Q: The target is a bacterial GIY-YIG domain-containing protein: MELSYVYILRCSDGTYYTGVASNLEKRLVDHQMGEDPKSYTAKRRPVELVWYSEFSDITIAISKEKQIKNWSKFKKEALIAGRYSDLPNLAKKKFN

The starting binder is a nanobody: EVQLVESGGGLVQPGRSLTLSCAASGSTFSSLMDGWYRQAPGKQRELVAAITSSDTDYADSVKGRFTISRDNAKNSIYLQMNSLRPEDTALYYCARLIRDPVFRTYWGQGTQVTVSS

A model of the two together, with the target as the first chain:
Amino acid sequence: MELSYVYILRCSDGTYYTGVASNLEKRLVDHQMGEDPKSYTAKRRPVELVWYSEFSDITIAISKEKQIKNWSKFKKEALIAGRYSDLPNLAKKKFN
Amino acid sequence: EVQLVESGGGLVQPGRSLTLSCAASGSTFSSLMDGWYRQAPGKQRELVAAITSSDTDYADSVKGRFTISRDNAKNSIYLQMNSLRPEDTALYYCARLIRDPVFRTYWGQGTQVTVSS
Repeated sequence: MELSYVYILRCSDGTYYTGVASNLEKRLVDHQMGEDPKSYTAKRRPVELVWYSEFSDITIAISKEKQIKNWSKFKKEALIAGRYSDLPNLAKKKFN
Repeated sequence: EVQLVESGGGLVQPGRSLTLSCAASGSTFSSLMDGWYRQAPGKQRELVAAITSSDTDYADSVKGRFTISRDNAKNSIYLQMNSLRPEDTALYYCARLIRDPVFRTYWGQGTQVTVSS
């Protein structure tokens, strides 16, 4: 079963970027190297990985990425800080 | 708390080589990513070489000339820089990304590399 990851980066200007990837480590490297020089994150490097969650169903991961992407900065910060009582629960499945 | 100390920078002529070292201390957690970043005056700090548990990767501008490696027994990260060019002139930082228990990137203070004819 291939896992998918929804993740949040904090950009150098203090803004947030939300994404989805099957290989989180490779995707983070791509962001930091500015693989797409016109992208939001390439212009705001260095970026910091500040949160992620694993999903076993790519369709659910994509839906959650779109949901979180549209959250306010306050909600994103609550998620990052672990204040889950103020947020929808995210589906998380772990595979060894 | 993780501390990173870079060394090995200096002034060199174009075409020469340098090896940068980064001594890490204070961590027993697995690193998600170790990397060498560089920052030239007036530019963004950019990742030029990365090592993860599964792979290494390089920016196009250094591919084939730079090699990142890691010695876990010495808790050290290295950057071999060959065929140095004037455009490689920058302040070089090592960085380590750890989950402890939140994600945190630790940075060294930087070591200056100057390539001048």

Where does it sit?

A: It covers a target helix bearing Glu25, Leu28, Val29 and Gln32, and the stretch from Ala42 to Tyr52, which ends in a strand. All structures and outcomes here are computed, not measured. Numbering runs sequentially along each chain, without an antibody scheme.

Q: What does D57N/F103L do to the binder?

A: Asp57 in CDR2 forms a salt bridge with target Lys26 but lies near target Asp30. Phe103 in CDR3 rests on the target strand, Leu49 to Tyr52. The mutant is a far better predicted binder and becomes the current lead. Leu103 keeps those strand contacts, Asn57 touches target Val29, and binder Ser53 gains hydrogen bonds to target Glu25. Relieving charge repulsion may outweigh the lost salt bridge, though neither change is isolated.

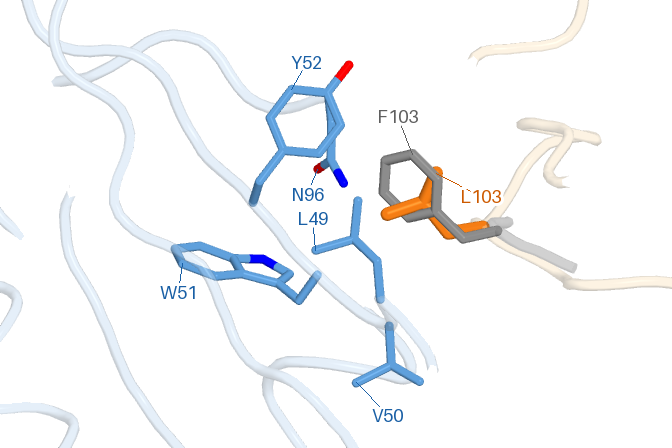
F103L beside target Leu49 to Tyr52, with the old side chain gray, the new one orange and target residues blue. In every panel, a dashed line is a polar contact in that particular model; the discussion ignores those that don't recur across predictions.

Q: And D55G/L97Q?

A: Asp55 in CDR2 has no steady contact, while Leu97 in CDR3 leans on target Leu49. The pair is expected to help, so both join the current lead. Gly55 makes no lasting contact and Gln97 only grazes target Leu28, Glu48 and Leu49, leaving the gain unexplained.

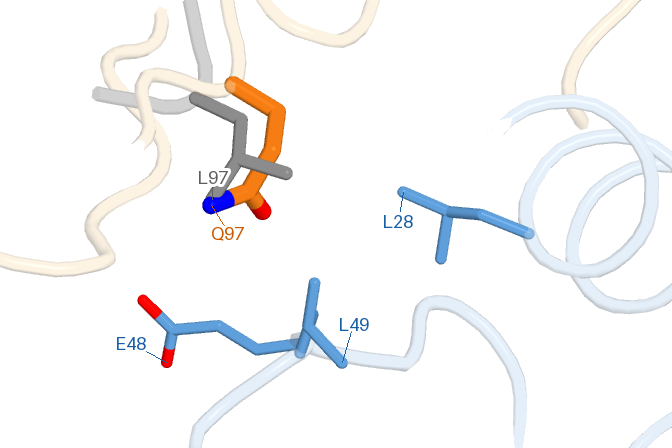
L97Q with target Leu28, Glu48 and Leu49.

Q: How about S54G/L103Y?

A: Ser54 in CDR2 brushes target Glu25, and Leu103 lies along the strand. This is a poorer predicted binder and is dropped. Gly54 still brushes Glu25, but Tyr103 loses target Leu49. A bulky ring may fit the strand less well than leucine, though glycine could also loosen CDR2.

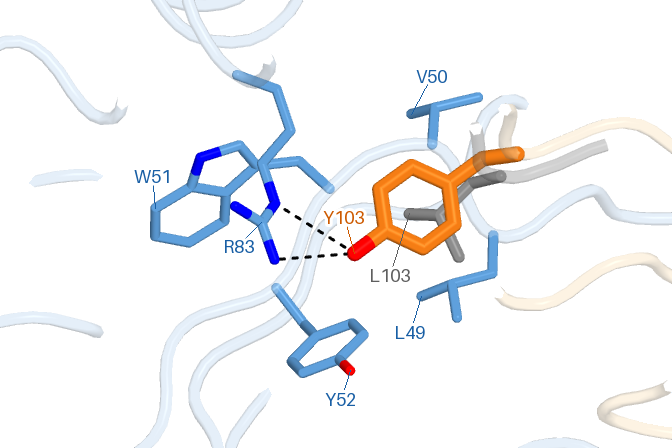
L103Y with target Leu49 to Tyr52 and Arg83.

Q: What happens with L32F/T52D?

A: Leu32 in CDR1 and Thr52 in CDR2 both touch target Glu25. The changes are expected to hurt badly, and the binder cannot be placed reliably. With no contacts to read, one guess is that Asp52 repels the glutamate.

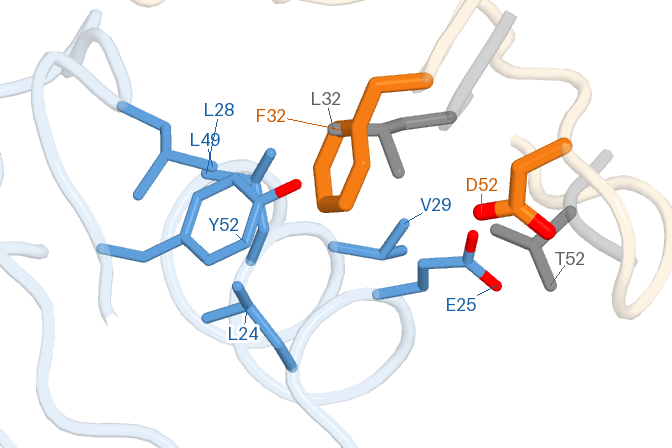
L32F/T52D with target Glu25, Leu28, Val29 and Tyr52.

Q: And A50Y/N57F/L103Y?

A: In CDR2, Ala50 meets target Val29, and Asn57 meets target Lys26 and Val29. Leu103 covers the strand. The result is a much poorer predicted binder with no trustworthy placement. Three added rings may crowd the interface.

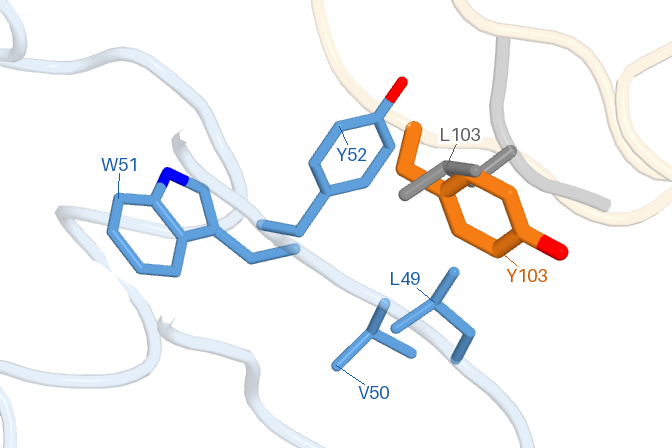
L103Y with target Leu49, Val50, Trp51 and Tyr52.

Q: What about M33F/S53K/A59V?

A: Binder Met33 in CDR1 sits against target Leu28 and Val29. In CDR2, Ser53 hydrogen-bonds to target Glu25 and Ala59 skims target Met33. The combination is expected to hurt greatly. Phe33 additionally reaches target Gln32, while Lys53 keeps the backbone bond to Glu25 but loses the side-chain one. That loss, or a rigid ring against the helix, could be responsible.

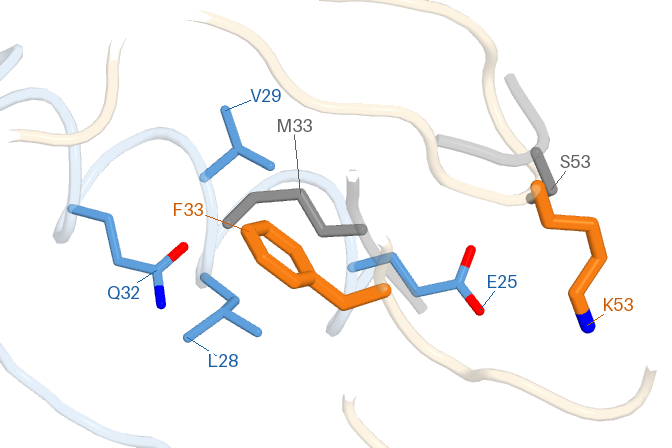
M33F/S53K with target Glu25, Leu28, Val29 and Gln32.

Q: How does A50M/Q97M/T105Y fare?

A: Ala50 touches target Val29, Gln97 grazes the helix and strand, and Thr105 in CDR3 bonds through its backbone to target Glu48. Predicted binding is about the same, so the current lead stays. Met50 adds target Glu25, and Met97 and Tyr105 both contact target Leu49. The binder shifts, however, and contacts lost elsewhere may cancel these gains.

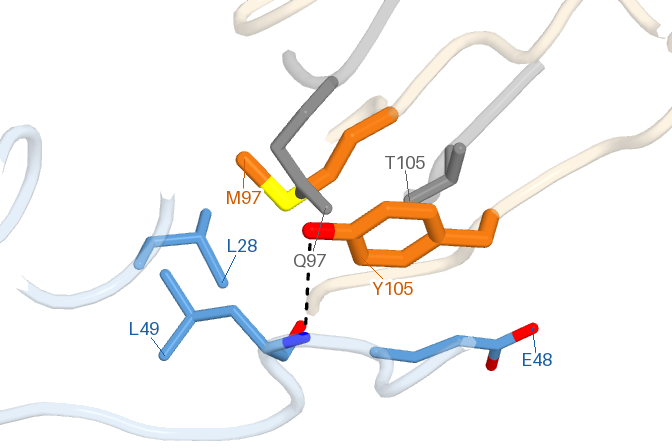
Q97M/T105Y with target Leu28, Glu48 and Leu49.

Q: And L32I/N57Y?

A: Leu32 contacts target Glu25, and Asn57 contacts target Lys26 and Val29. These changes are expected to make little difference and are not kept. Ile32 and Tyr57 retain the same partners, suggesting that position 57 has room for a ring.

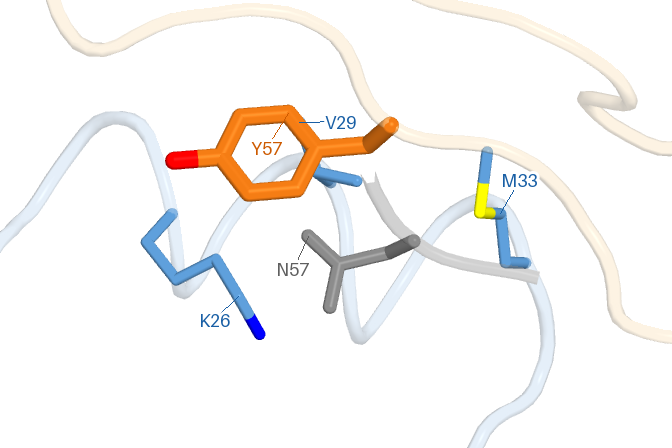
N57Y with target Lys26, Val29 and Met33.

Q: What does L32R/M33L/S54G do?

A: Leu32 and, faintly, Ser54 touch target Glu25, while binder Met33 spans target Leu28 and Val29. This mutant is a far poorer predicted binder. Arg32 gains a salt bridge to Glu25 and a hydrogen bond to target Tyr52, but Leu33 loses Val29, and the bonds from framework Gln44 to the target backbone rearrange. The new charge pair apparently cannot make up for the disturbed fit.

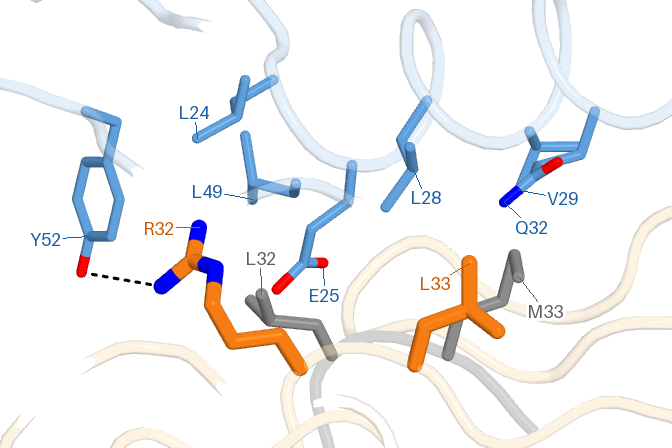
L32R/M33L with target Glu25, Leu28, Val29 and Tyr52.

Q: What of A50K/S53Y/N57V?

A: Ala50 and Asn57 lie against target Val29, with Asn57 also on target Lys26, and Ser53 bonds to target Glu25. The trio is expected to hurt severely, and no dependable complex emerges. Lysine beside a hydrophobic valine, or tyrosine in a serine's space, could be the cause.

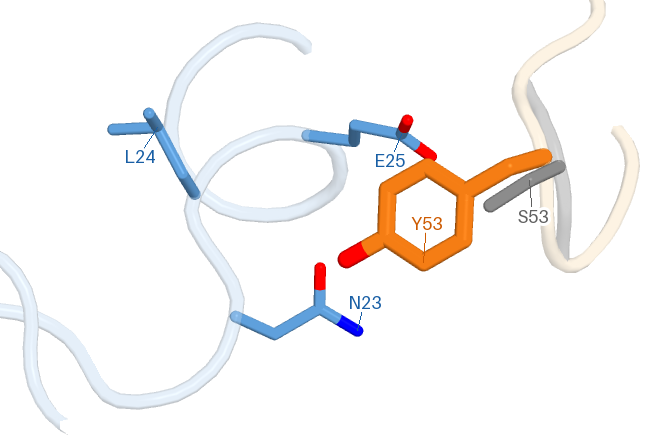
S53Y, laid onto the earlier design's pose, with target Asn23, Leu24 and Glu25.

Q: And T52Y/S53K/A59N?

A: Thr52 and Ser53 engage target Glu25, and Ala59 just reaches target Met33. The mutant is a much poorer predicted binder. Binder Tyr52 still touches Glu25 and Asn59 settles against that methionine, but Lys53 has no steady contact. Every replacement of Ser53 accompanies a large drop, hinting that its small hydroxyl side chain matters.

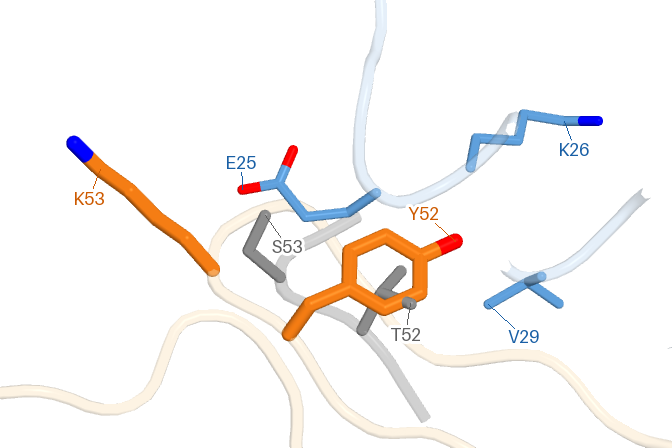
T52Y/S53K with target Glu25, Lys26 and Val29.

Q: How about L32P/Q97L/L103F?

A: Leu32 rests on target Glu25, Gln97 lightly meets helix and strand, and Leu103 spans target Leu49 to Tyr52. Together the changes are expected to hurt a great deal. Pro32 keeps its partner, Leu97 only skims target Leu28, and Phe103 misses target Val50 and Trp51. Two changes restore starting residues, but proline might also distort CDR1, so the cause is uncertain.

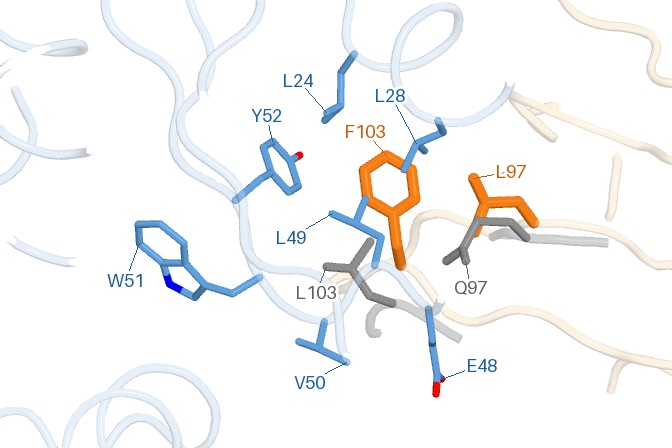
Q97L/L103F with target Leu28 and Glu48 to Tyr52.

Q: What happens with N57Y/I98L/D100G?

A: Asn57 touches target Lys26 and Val29, while Ile98 and Asp100 in CDR3 have no steady partners. This is a better predicted binder and becomes the current lead. Tyr57 keeps the same contacts, and Leu98 and Gly100 make no lasting ones. Nearby, binder Gln97 closes onto target Leu49, and the backbone of binder Arg99 bonds to target Tyr52. Since N57Y is neutral alongside L32I, a resettled CDR3 is a plausible explanation.

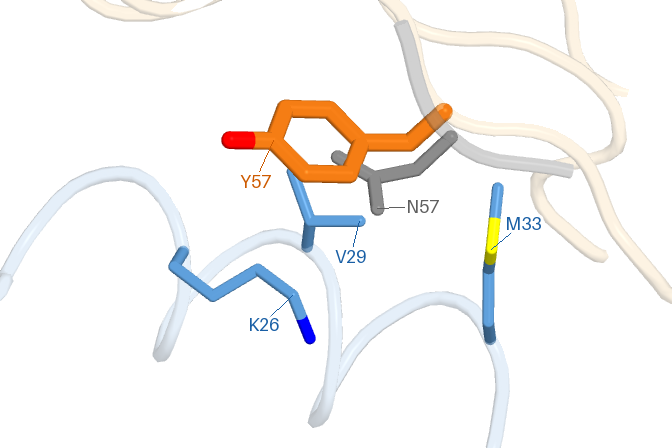
N57Y beside target Lys26, Val29 and Met33.

Q: And M33Y/P101W?

A: Binder Met33 covers target Leu28 and Val29, and Pro101 in CDR3 has no stable contact. The pair is expected to hurt sharply. Tyr33 adds a hydrogen bond to target Gln32, and Trp101 brushes the target around Tyr84, but Gln97 loses target Leu49 and Arg99 loses its bond to target Tyr52. Either large ring might displace CDR3.

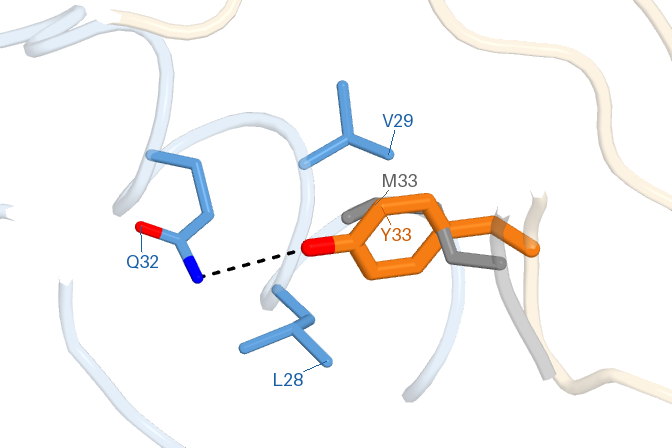
M33Y with target Leu28, Val29 and Gln32.

Q: What about T52H/R99V?

A: Thr52 touches target Glu25, and Arg99 forms a salt bridge with it while also bonding to target Tyr52. A far poorer predicted binder results. His52 hydrogen-bonds to Glu25, but Val99 merely rests against the tyrosine. Losing arginine's two links is a likely cost, although histidine may contribute.

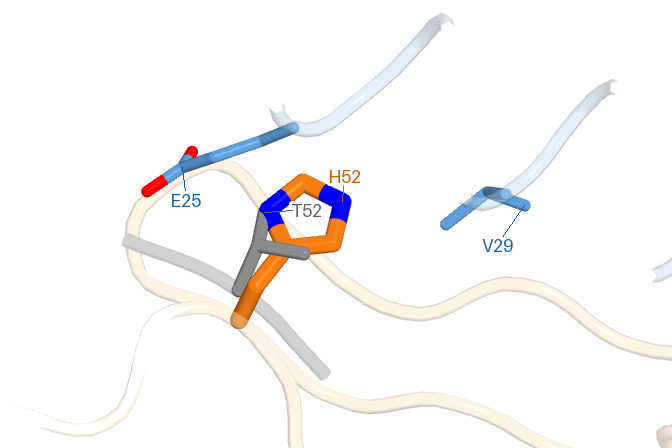
T52H with target Glu25 and Val29.

Q: How does Y57F/Y58N/A59T fare?

A: Tyr57 lies on target Lys26 and Val29, while its CDR2 neighbors Tyr58 and Ala59 graze target Met33. Predicted binding is essentially unchanged, and the current lead stays. Phe57 and Thr59 now press on that methionine while Asn58 still grazes it, so extra contact there seems to add little.

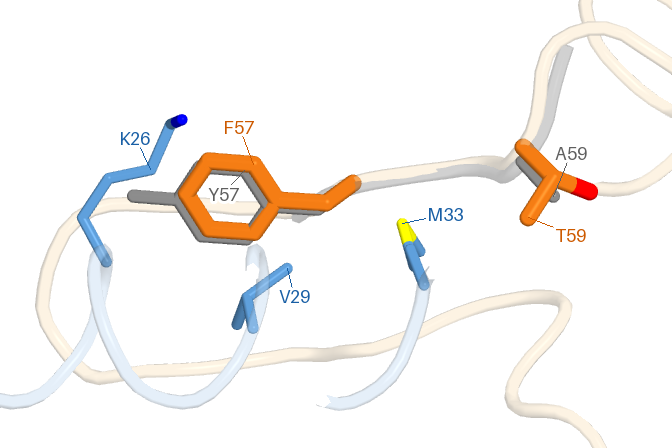
Y57F/A59T with target Lys26, Val29 and Met33.

Q: Which design comes out best overall?

A: The one carrying D55G/D57Y/L97Q/I98L/D100G/F103L, a far better predicted binder than the start, with a confidently modelled interface: EVQLVESGGGLVQPGRSLTLSCAASGSTFSSLMDGWYRQAPGKQRELVAAITSSGTYYADSVKGRFTISRDNAKNSIYLQMNSLRPEDTALYYCARQLRGPVLRTYWGQGTQVTVSS

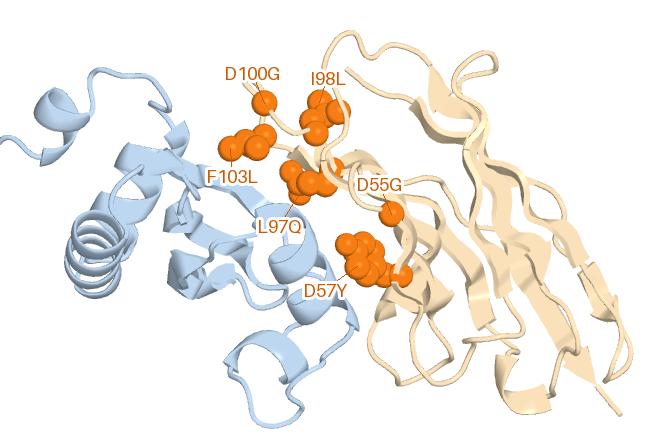
The whole final complex, with the target pale blue, the binder pale orange and side chains that differ from the start as orange spheres.

Q: What does this target want from a binder?

A: The predictions favor surrounding target Glu25 with an aliphatic residue at binder position 32, small hydroxyl side chains at 52 and 53, and arginine at 99. Flexible binder Met33 suits target Leu28 and Val29, and position 57 accepts uncharged asparagine, tyrosine or phenylalanine. Along the target strand, they favor binder Leu103, with Gln97 and Thr105 supplying hydrogen bonds. The framework contributes too: Tyr37 and Leu47 meet the helix, Gln44 bonds to the target backbone, and binder Arg45 and Trp107 touch target Pro46.

They disfavor rings at binder positions 33 and 103, bulk at 52 and 53, acidic residues near target Glu25 or Asp30, and added contacts that cost existing ones. Because every mutant combines changes, each single-position preference remains an inference.